The target is superoxide dismutase.

Target sequence: MSKSTFEVHWGKHHRTYVNNLNNQIQGKDLESKSLEEIVKATWNGGSPSPEFNNAAQSWNHKFFWHSMKPGGGGEPSGELKSAIEKDFGSIEDFKKEFSTAGATQFGSGWAWLVKDGDKLKVIKTPNAETPLASGAGVPLLTMDVWEHAYYLDVQNRRPDYIKTFLGELVNWDAVAERFASA

Starting minibinder sequence: QDELDELYDAIYELFELLIELRGRGDPEEFKKFFKRFWKLMKAIDDNPDNLDEYMEELEELKKEIREFLKQ

Structure prediction before any mutation:
Amino acid sequence: MSKSTFEVHWGKHHRTYVNNLNNQIQGKDLESKSLEEIVKATWNGGSPSPEFNNAAQSWNHKFFWHSMKPGGGGEPSGELKSAIEKDFGSIEDFKKEFSTAGATQFGSGWAWLVKDGDKLKVIKTPNAETPLASGAGVPLLTMDVWEHAYYLDVQNRRPDYIKTFLGELVNWDAVAERFASA
Amino acid sequence: QDELDELYDAIYELFELLIELRGRGDPEEFKKFFKRFWKLMKAIDDNPDNLDEYMEELEELKKEIREFLKQ
Repeated sequence: MSKSTFEVHWGKHHRTYVNNLNNQIQGKDLESKSLEEIVKATWNGGSPSPEFNNAAQSWNHKFFWHSMKPGGGGEPSGELKSAIEKDFGSIEDFKKEFSTAGATQFGSGWAWLVKDGDKLKVIKTPNAETPLASGAGVPLLTMDVWEHAYYLDVQNRRPDYIKTFLGELVNWDAVAERFASA
Repeated sequence: QDELDELYDAIYELFELLIELRGRGDPEEFKKFFKRFWKLMKAIDDNPDNLDEYMEELEELKKEIREFLKQ
């Protein structure tokens, strides 16, 4: 019984998505497309093609890493700050809502700040799902809530992770650039 | 391509160690290690052809963080 079906992982490990995608698209029409184009082309309105999970997870992780920097965190400025205050009430209220999304996303997934038309929203998505493909909004910021965050929860460290991300890591300049282009 | 995939896996493992380090409550060591991690990520973005060198640096950084966590 011990070996049988336990890939009881604490979820899928995100480490292999790029390799799996490259194997899936080798010699196919998708191979000539950018990663963003592949993600959009394979979502199929919620009935994703086999390549979607690897493509979207590759894109989501790259977006996540570029959402952080040393000496990050703190507060946004300028038009982004004004937009967050308008749509959430305050920067503090935004951070509370984003933290709740991260804390309550069960299993593997993501918390997001998106721009949907003229409104900013916080959403959470399971597994590989991404607003890039679904059209829930233009992605501005994401935070990975991966399966091994279960270890963080067992050690009571998910709140510490979320606090660290918002307080010390978020690259608000990158978010502002994305906001201006959205 | 397989080498880039291995590098990506190592990066994620290192980030998990950094979060563990931060939870220990040593923010100055976290800042030092995260800055080294970030510089490495920048180098990979700027010049992805040096994969073997990046892997060596990632593994050394993981080792240093693990040794620090044992103290």

Every structure and binding outcome described here is a computed prediction rather than a measurement.

How does the starting design, the first baseline, respond to the binder substitutions Asp5Met and Phe15Ile?

Result: The design is less likely to bind, by the model, and has no reliable pose, so the baseline stays. Asp5, in a loop, only grazes the target, but Phe15 on helix 1 nestles among the target's Phe64, Trp65, Met68, Tyr161 and Leu169. The smaller isoleucine may underfill this hydrophobic patch, though neither substitution is tested alone.

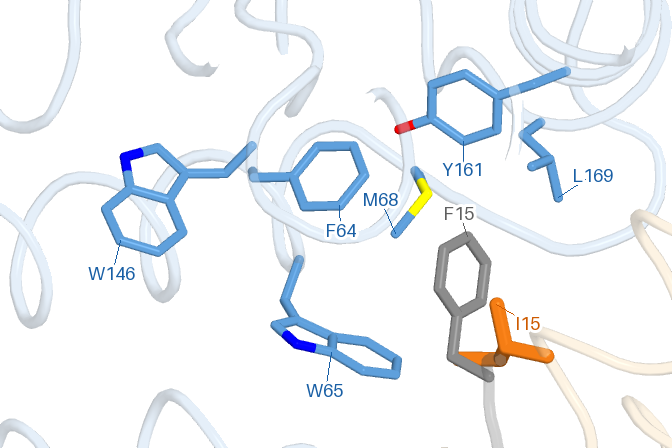
Phe15Ile near the target's Phe64, Trp65, Met68 and Tyr161, with the old side chain gray, the new one orange and target residues blue. The close-ups each come from a single predicted structure, whose polar contacts are dashed; a bond that most other predictions lack is treated as absent in the text.

What follows from Asp9Glu, Glu13Gln and Arg24Glu on helix 1, with Phe37Tyr on helix 2?

Result: The predicted chance of binding is about the same, and the baseline stands. Glu24 gains a salt bridge to the target's Arg157, while Tyr37 loses the phenylalanine's packing against the target's Trp65. Glu9 merely brushes the target and Gln13 makes no lasting contact. Gain and loss may cancel, or both may matter little.

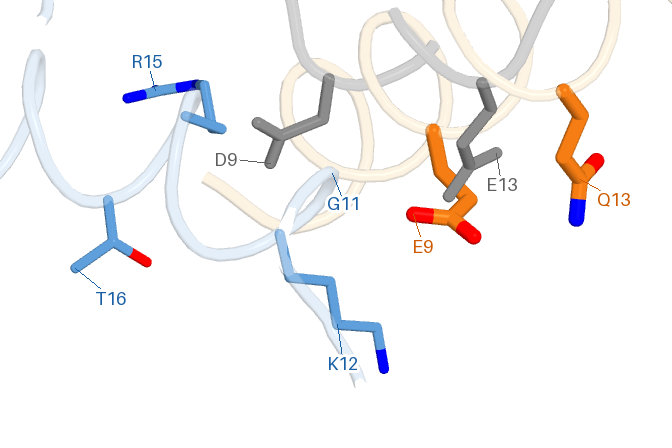
Asp9Glu and Glu13Gln beside the target's Gly11, Lys12, Arg15 and Thr16.

What do Arg22Asp and Gly23Asp do on helix 1?

Result: Binding becomes less likely in the model, which finds no dependable pose, and the pair is dropped. Arg22 lies against the target's Thr164 and forms a salt bridge with its Glu168, while Gly23 skims its Asp160. Two aspartates would remove that bridge and face two acidic residues, so repulsion is a plausible cause.

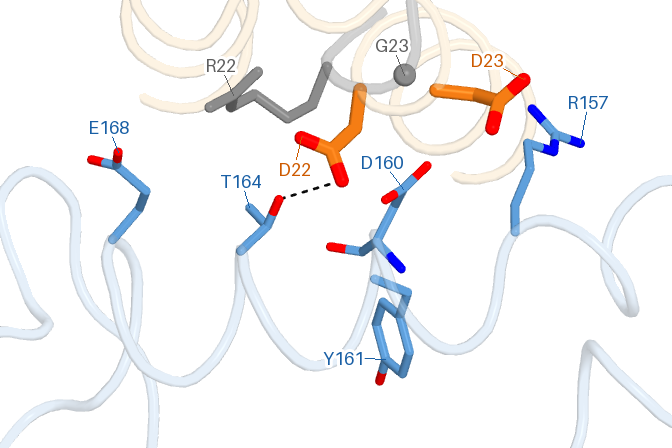
Arg22Asp and Gly23Asp near the target's Asp160, Thr164 and Glu168.

How does a design with Tyr12Glu, Phe15Asp, Gly23Glu and Phe34Leu compare?

Result: The model rates it less likely to bind and cannot place it with confidence, leaving the baseline unchanged. Tyr12 normally packs against the target's His14 and His61, and Phe34, on helix 2, against its Lys69, Pro70 and Leu169. Three aromatic rings disappear at once. Burying an aspartate in Phe15's hydrophobic patch is probably costly, but the blame cannot be apportioned.

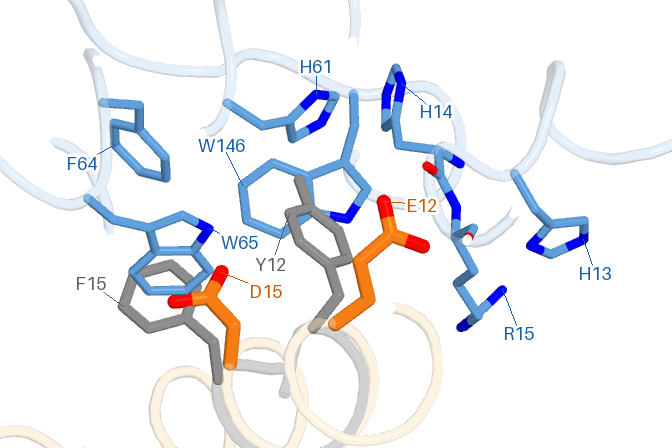
Phe15Asp and Tyr12Glu, laid onto the earlier pose, near the target's His14, His61, Phe64 and Trp65.

What happens with Gly23Leu on helix 1 and Lys32Arg on helix 2?

Result: This design is more likely to bind, by the model, and becomes the baseline. Leu23 rests against the target's Asp160, which glycine hardly reaches. Position 32 has no steady target contact before or after, so leucine, with its added surface and greater liking for helices, is the likelier contributor. The pose also shifts: the binder's Lys35 meets the target's Pro70, while binder residues Tyr12 and Phe30 leave the target's His14 and Thr164, respectively.

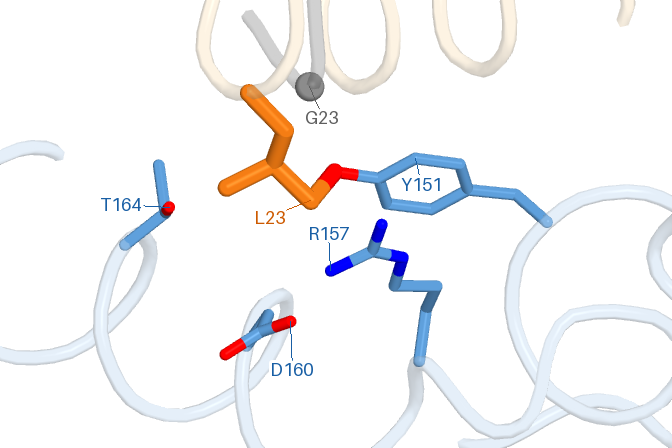
Gly23Leu near the target's Arg157, Asp160 and Thr164.

Where do Leu17Ile and Leu23Asn, both on helix 1, take the design?

Result: Its modelled likelihood of binding falls, so Leu17 and Leu23 stay. Asn23 only grazes the target's Asp160 and Thr164, and Ile17 adds just a glancing contact. As the pose moves, the binder's Tyr12 and Phe15 lose their packing on the target's Trp146, and Glu16 loses its hydrogen bond there. The polar asparagine may be a poorer support than leucine.

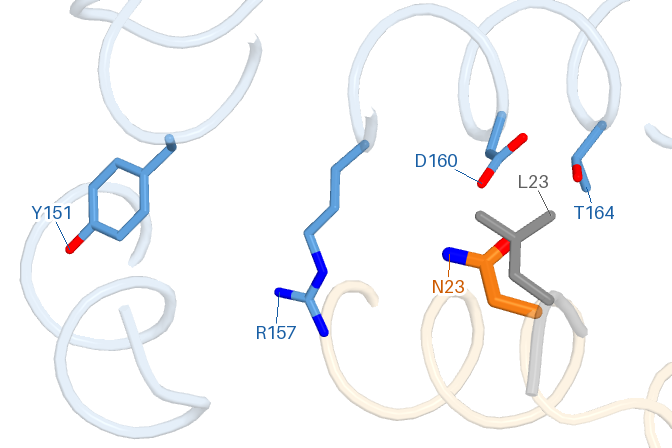
Leu23Asn near the target's Arg157, Asp160 and Thr164.

What is the effect of Glu16Tyr, Arg24Ile, Phe30Met and Leu69Tyr?

Result: By the model, binding is less likely and no pose is convincing, so the baseline holds. Glu16 packs against and hydrogen bonds to the target's Trp146, and Phe30, on helix 2, covers its Glu168 and Leu169. The binder's Arg24 and Leu69 have no steady target contact. Flexible methionine may replace the Phe30 ring poorly, but any of the four could contribute.

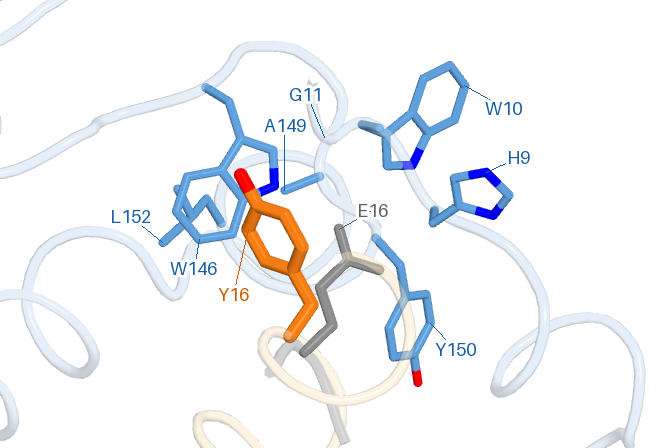
Glu16Tyr, laid onto the earlier pose, near the target's Trp10, Trp146 and Tyr150.

How do Phe30Tyr and Phe34Asp on helix 2 fare?

Result: The design is far less likely to bind, by the model, and is set aside with no trustworthy pose. Both phenylalanines touch the target's Leu169, and Phe34 also lies against its Lys69 and Pro70. A hydroxyl and a carboxylate probably suit this largely nonpolar contact badly, even with a lysine nearby.

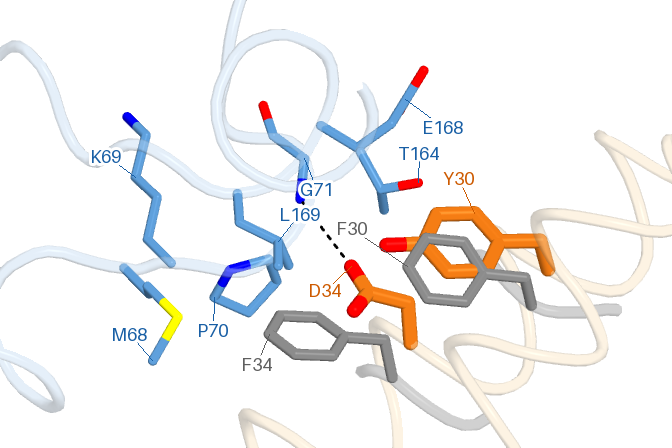
Phe34Asp and Phe30Tyr near the target's Lys69, Pro70, Glu168 and Leu169.

What comes of Glu16Ala on helix 1 and Arg66Ile on helix 3?

Result: The model finds binding about as likely as before, and the baseline is kept. Ala16 gives up both the hydrogen bond and the packing with the target's Trp146, while position 66 stays out of contact. In the shifted pose, the binder's Tyr12 trades the target's Trp146 for His14. Glu16's hydrogen bond appears dispensable, perhaps because water is an equally good partner.

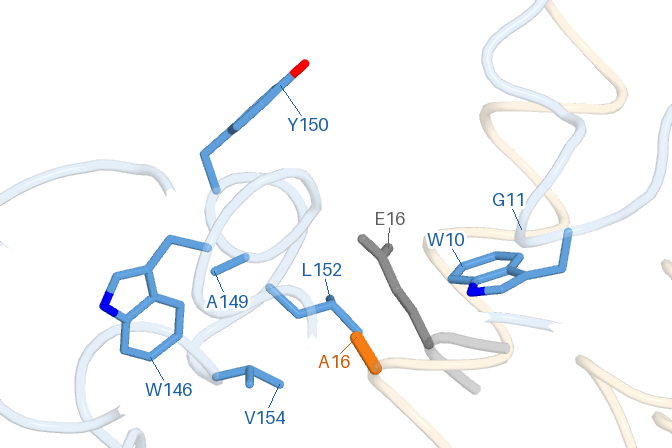
Glu16Ala near the target's Trp10, Trp146 and Tyr150.

What about Ile19His, Glu20Trp, Phe30Asn and Phe34Tyr together?

Result: Predicted binding is much less likely, the pose is uncertain, and none is kept. On helix 1, Ile19 packs against the target's Tyr161 and Glu20 against its Tyr151. The design makes three hydrophobic contact residues more polar, including both phenylalanines beside the target's Leu169, and adds a bulky tryptophan. Either polarity or crowding could be responsible.

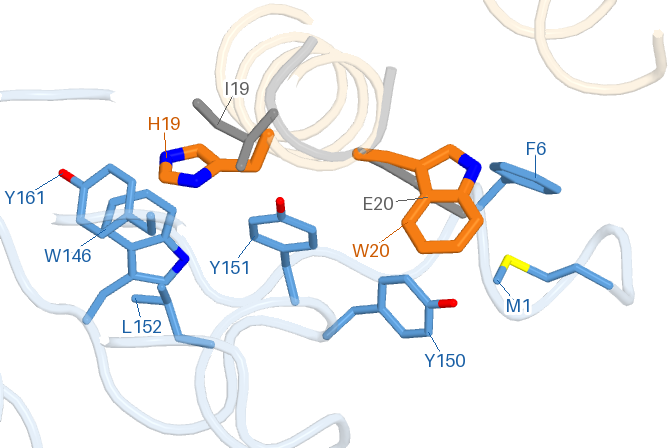
Ile19His and Glu20Trp, laid onto the earlier pose, near the target's Trp146, Tyr151 and Tyr161.

How does the model judge Tyr8Arg, Phe15Ala, Trp38Phe and Asp45Gln?

Result: It finds this design far less likely to bind, without a settled pose, so the baseline remains. Tyr8 and Asp45 make only faint contacts. Alanine, however, would leave Phe15's patch mostly empty. Trp38, on helix 2, packs against the target's Lys69 and Pro70 and hydrogen bonds to the backbone of its Met68, which a phenylalanine side chain cannot do. Those two losses are the leading suspects.

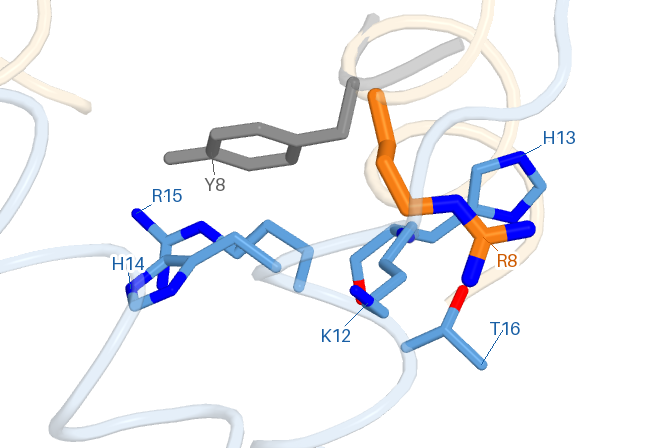
Tyr8Arg, laid onto the earlier pose, near the target's His13, His14 and Arg15.

What do Phe15Tyr and Arg22His on helix 1 bring?

Result: The computed chance of binding drops sharply, no reliable pose emerges, and both are discarded. Tyrosine keeps the ring but may force a hydroxyl among the target's Phe64, Met68, Trp146, Tyr161 and Leu169. Histidine, shorter than arginine and mostly neutral, is unlikely to keep the salt bridge to the target's Glu168. Their effects cannot be separated.

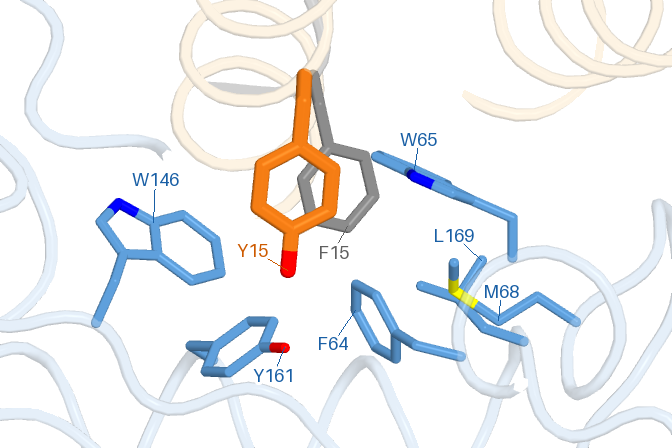
Phe15Tyr, laid onto the earlier pose, near the target's Phe64, Met68, Trp146 and Tyr161.

What is the outcome of Glu13Leu, Arg24Ala, Phe34Met and Asp45Asn?

Result: The design is less likely to bind, by the model, and its placement is doubtful, so the baseline carries on. Of the four original residues, only Phe34 has substantial contacts, with the target's Lys69, Pro70 and Leu169. Methionine is also hydrophobic, which suggests that the flat ring's shape matters too.

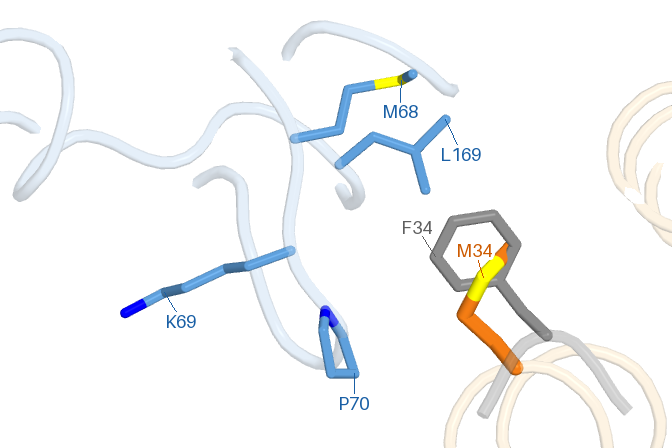
Phe34Met near the target's Met68, Lys69, Pro70 and Leu169.

How do Leu23Phe and Phe30Trp affect the design?

Result: They make binding less likely in the model and are not adopted. Phe23 still packs against the target's Asp160. Trp30 keeps the target's Glu168 and gains its Thr164, but loses Leu169, and the pose shifts. The larger rings may displace the binder from a better hydrophobic fit.

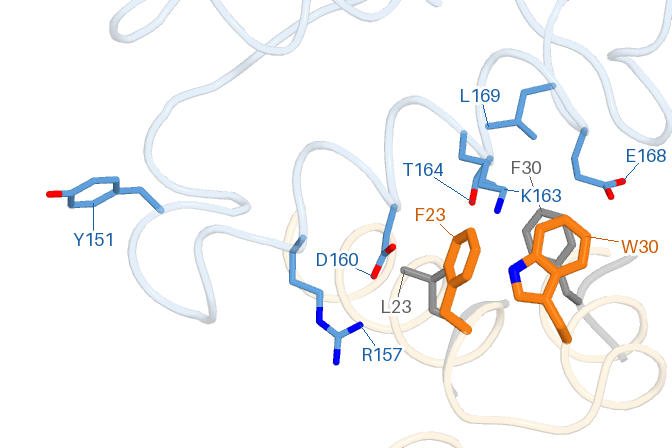
Leu23Phe and Phe30Trp near the target's Asp160, Thr164, Glu168 and Leu169.

What results from Glu20Met on helix 1 and Pro48Tyr in the loop after helix 2?

Result: The modelled likelihood of binding is essentially unchanged, and so the baseline stays. The pose moves, and Met20 lacks glutamate's contact with the target's Tyr151. Neither proline nor tyrosine at position 48 steadily touches the target. The Glu20 contact seems to contribute little.

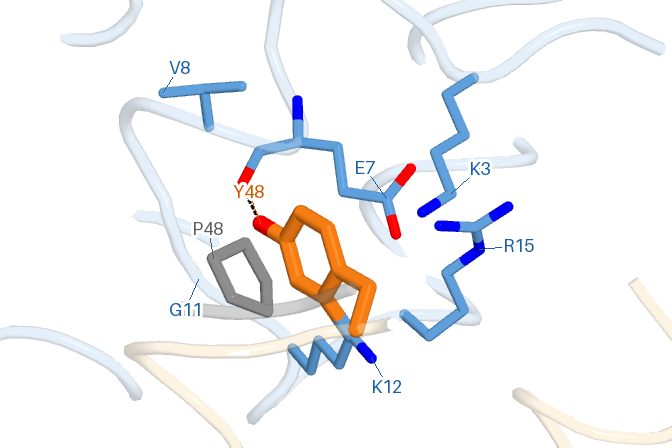
Pro48Tyr, shown with the target's Glu7, Val8, Lys12 and Arg15.

What happens when helix 1 carries Ile11Gln and Glu16Arg?

Result: Binding is more likely, by the model, and this design is the new baseline. The pose shifts, and Gln11 only brushes the target's Trp65, where isoleucine packed. Arg16 lightly touches the target's Tyr151 in place of glutamate's hydrogen bond to Trp146. These thinner contacts do not explain the gain.

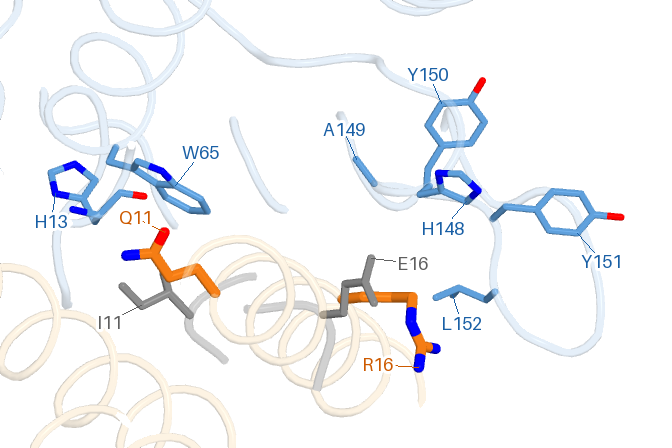
Glu16Arg and Ile11Gln near the target's Trp65, His148 and Tyr151.

How do Asp45Thr on helix 2 and Pro48Asn in the following loop compare with the baseline?

Result: The model makes this design far more likely to bind, and both are carried forward. Thr45 packs against the target's Lys62, replacing a hydrogen bond that Asp45 makes to its His66 in the preceding pose. Unlike proline, Asn48 reaches the target, packing against Val18 and hydrogen bonding to Asn19.

The binder also repositions. Its Glu6 gains packing and a hydrogen bond with the target's His14, plus a backbone-to-backbone hydrogen bond with Arg15, while its Tyr12 leaves the target's His61 and Trp65. The gain may reflect this new arrangement more than either side chain.

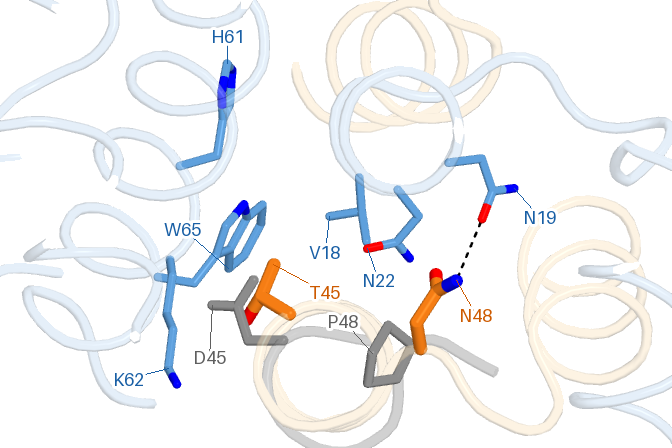
Asp45Thr and Pro48Asn, with the old binder laid onto the new pose, near the target's Val18, Asn19 and Lys62.

What do Tyr8Glu, Phe37Ala, Asn48Pro and Asp49Glu do?

Result: Binding is predicted to be more likely, and this design becomes the baseline. Glu8 keeps tyrosine's packing on the target's Tyr17 and adds a hydrogen bond, but loses His61 and Trp146 and sits near the like-charged Asp144. Ala37 scarcely reaches the target's Trp65, and Glu49 has no steady contact. Pro48 retains the target's Val18 without the bond to Asn19, so that bond appears unnecessary.

Elsewhere, the binder's Glu6 and Lys42 gain packing on the target's Arg15 and Trp65, respectively. Binder Asp46 forms a salt bridge with the target's Lys62, while Glu20 loses one with Arg157. No single substitution can take the credit.

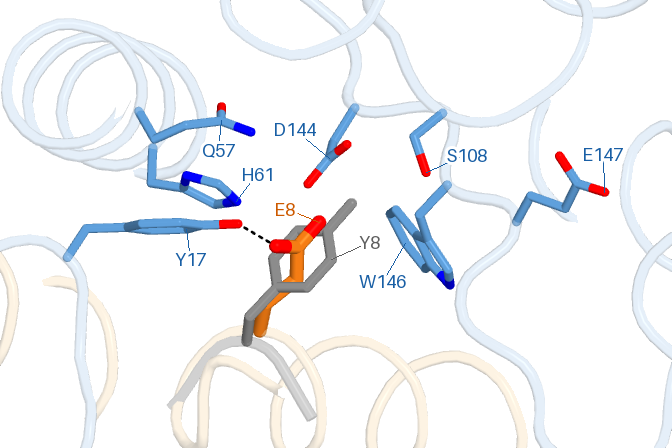
Tyr8Glu near the target's Tyr17, His61, Asp144 and Trp146.

This last design is the best overall. By the model, it is far more likely to bind than the starting design, and its interface is confidently predicted. It carries Tyr8Glu, Ile11Gln, Glu16Arg, Gly23Leu, Lys32Arg, Phe37Ala, Asp45Thr and Asp49Glu.

Final sequence: QDELDELEDAQYELFRLLIELRLRGDPEEFKRFFKRAWKLMKAITDNPENLDEYMEELEELKKEIREFLKQ

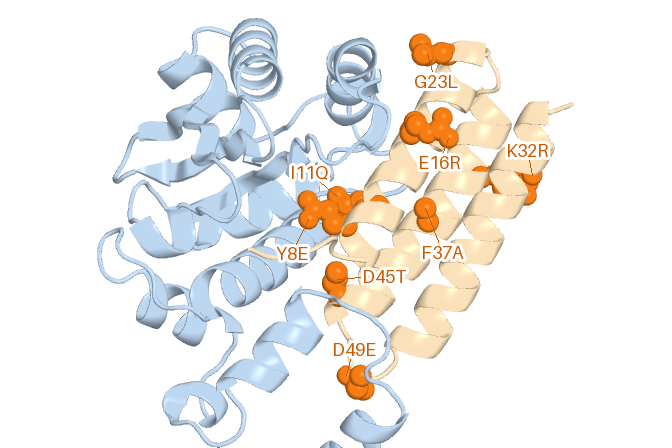
The final complex, with the target pale blue, the binder pale orange and side chains that differ from the start as orange spheres.

The predictions favor a hydrophobic center on the binder: Phe15 and Ile19 on helix 1, and Phe30, Phe34 and Trp38 on helix 2. Together they cover the target's Phe64, Trp65, Met68, Pro70, Trp146, Tyr161 and Leu169, with Trp38 also hydrogen bonding to the backbone. Every design that replaces one of these is less likely to bind in the model, although each also carries other substitutions.

At one edge, the model favors a long positive side chain at binder position 22, facing the target's Glu168, and leucine at 23, against its Asp160. Across the rest of the final pose, polar residues suit the surface. Gln11 now hydrogen bonds to the target's Trp65 and Asp144, Glu6 and Glu8 engage its His14, Arg15 and Tyr17, and Thr45 and Asp46 meet its Lys62. Binder positions 16, 20, 37 and 48 appear more tolerant.

The predictions argue against acidic residues at binder positions 22 and 23, and against making the central phenylalanines smaller, larger or more polar, even by one hydroxyl.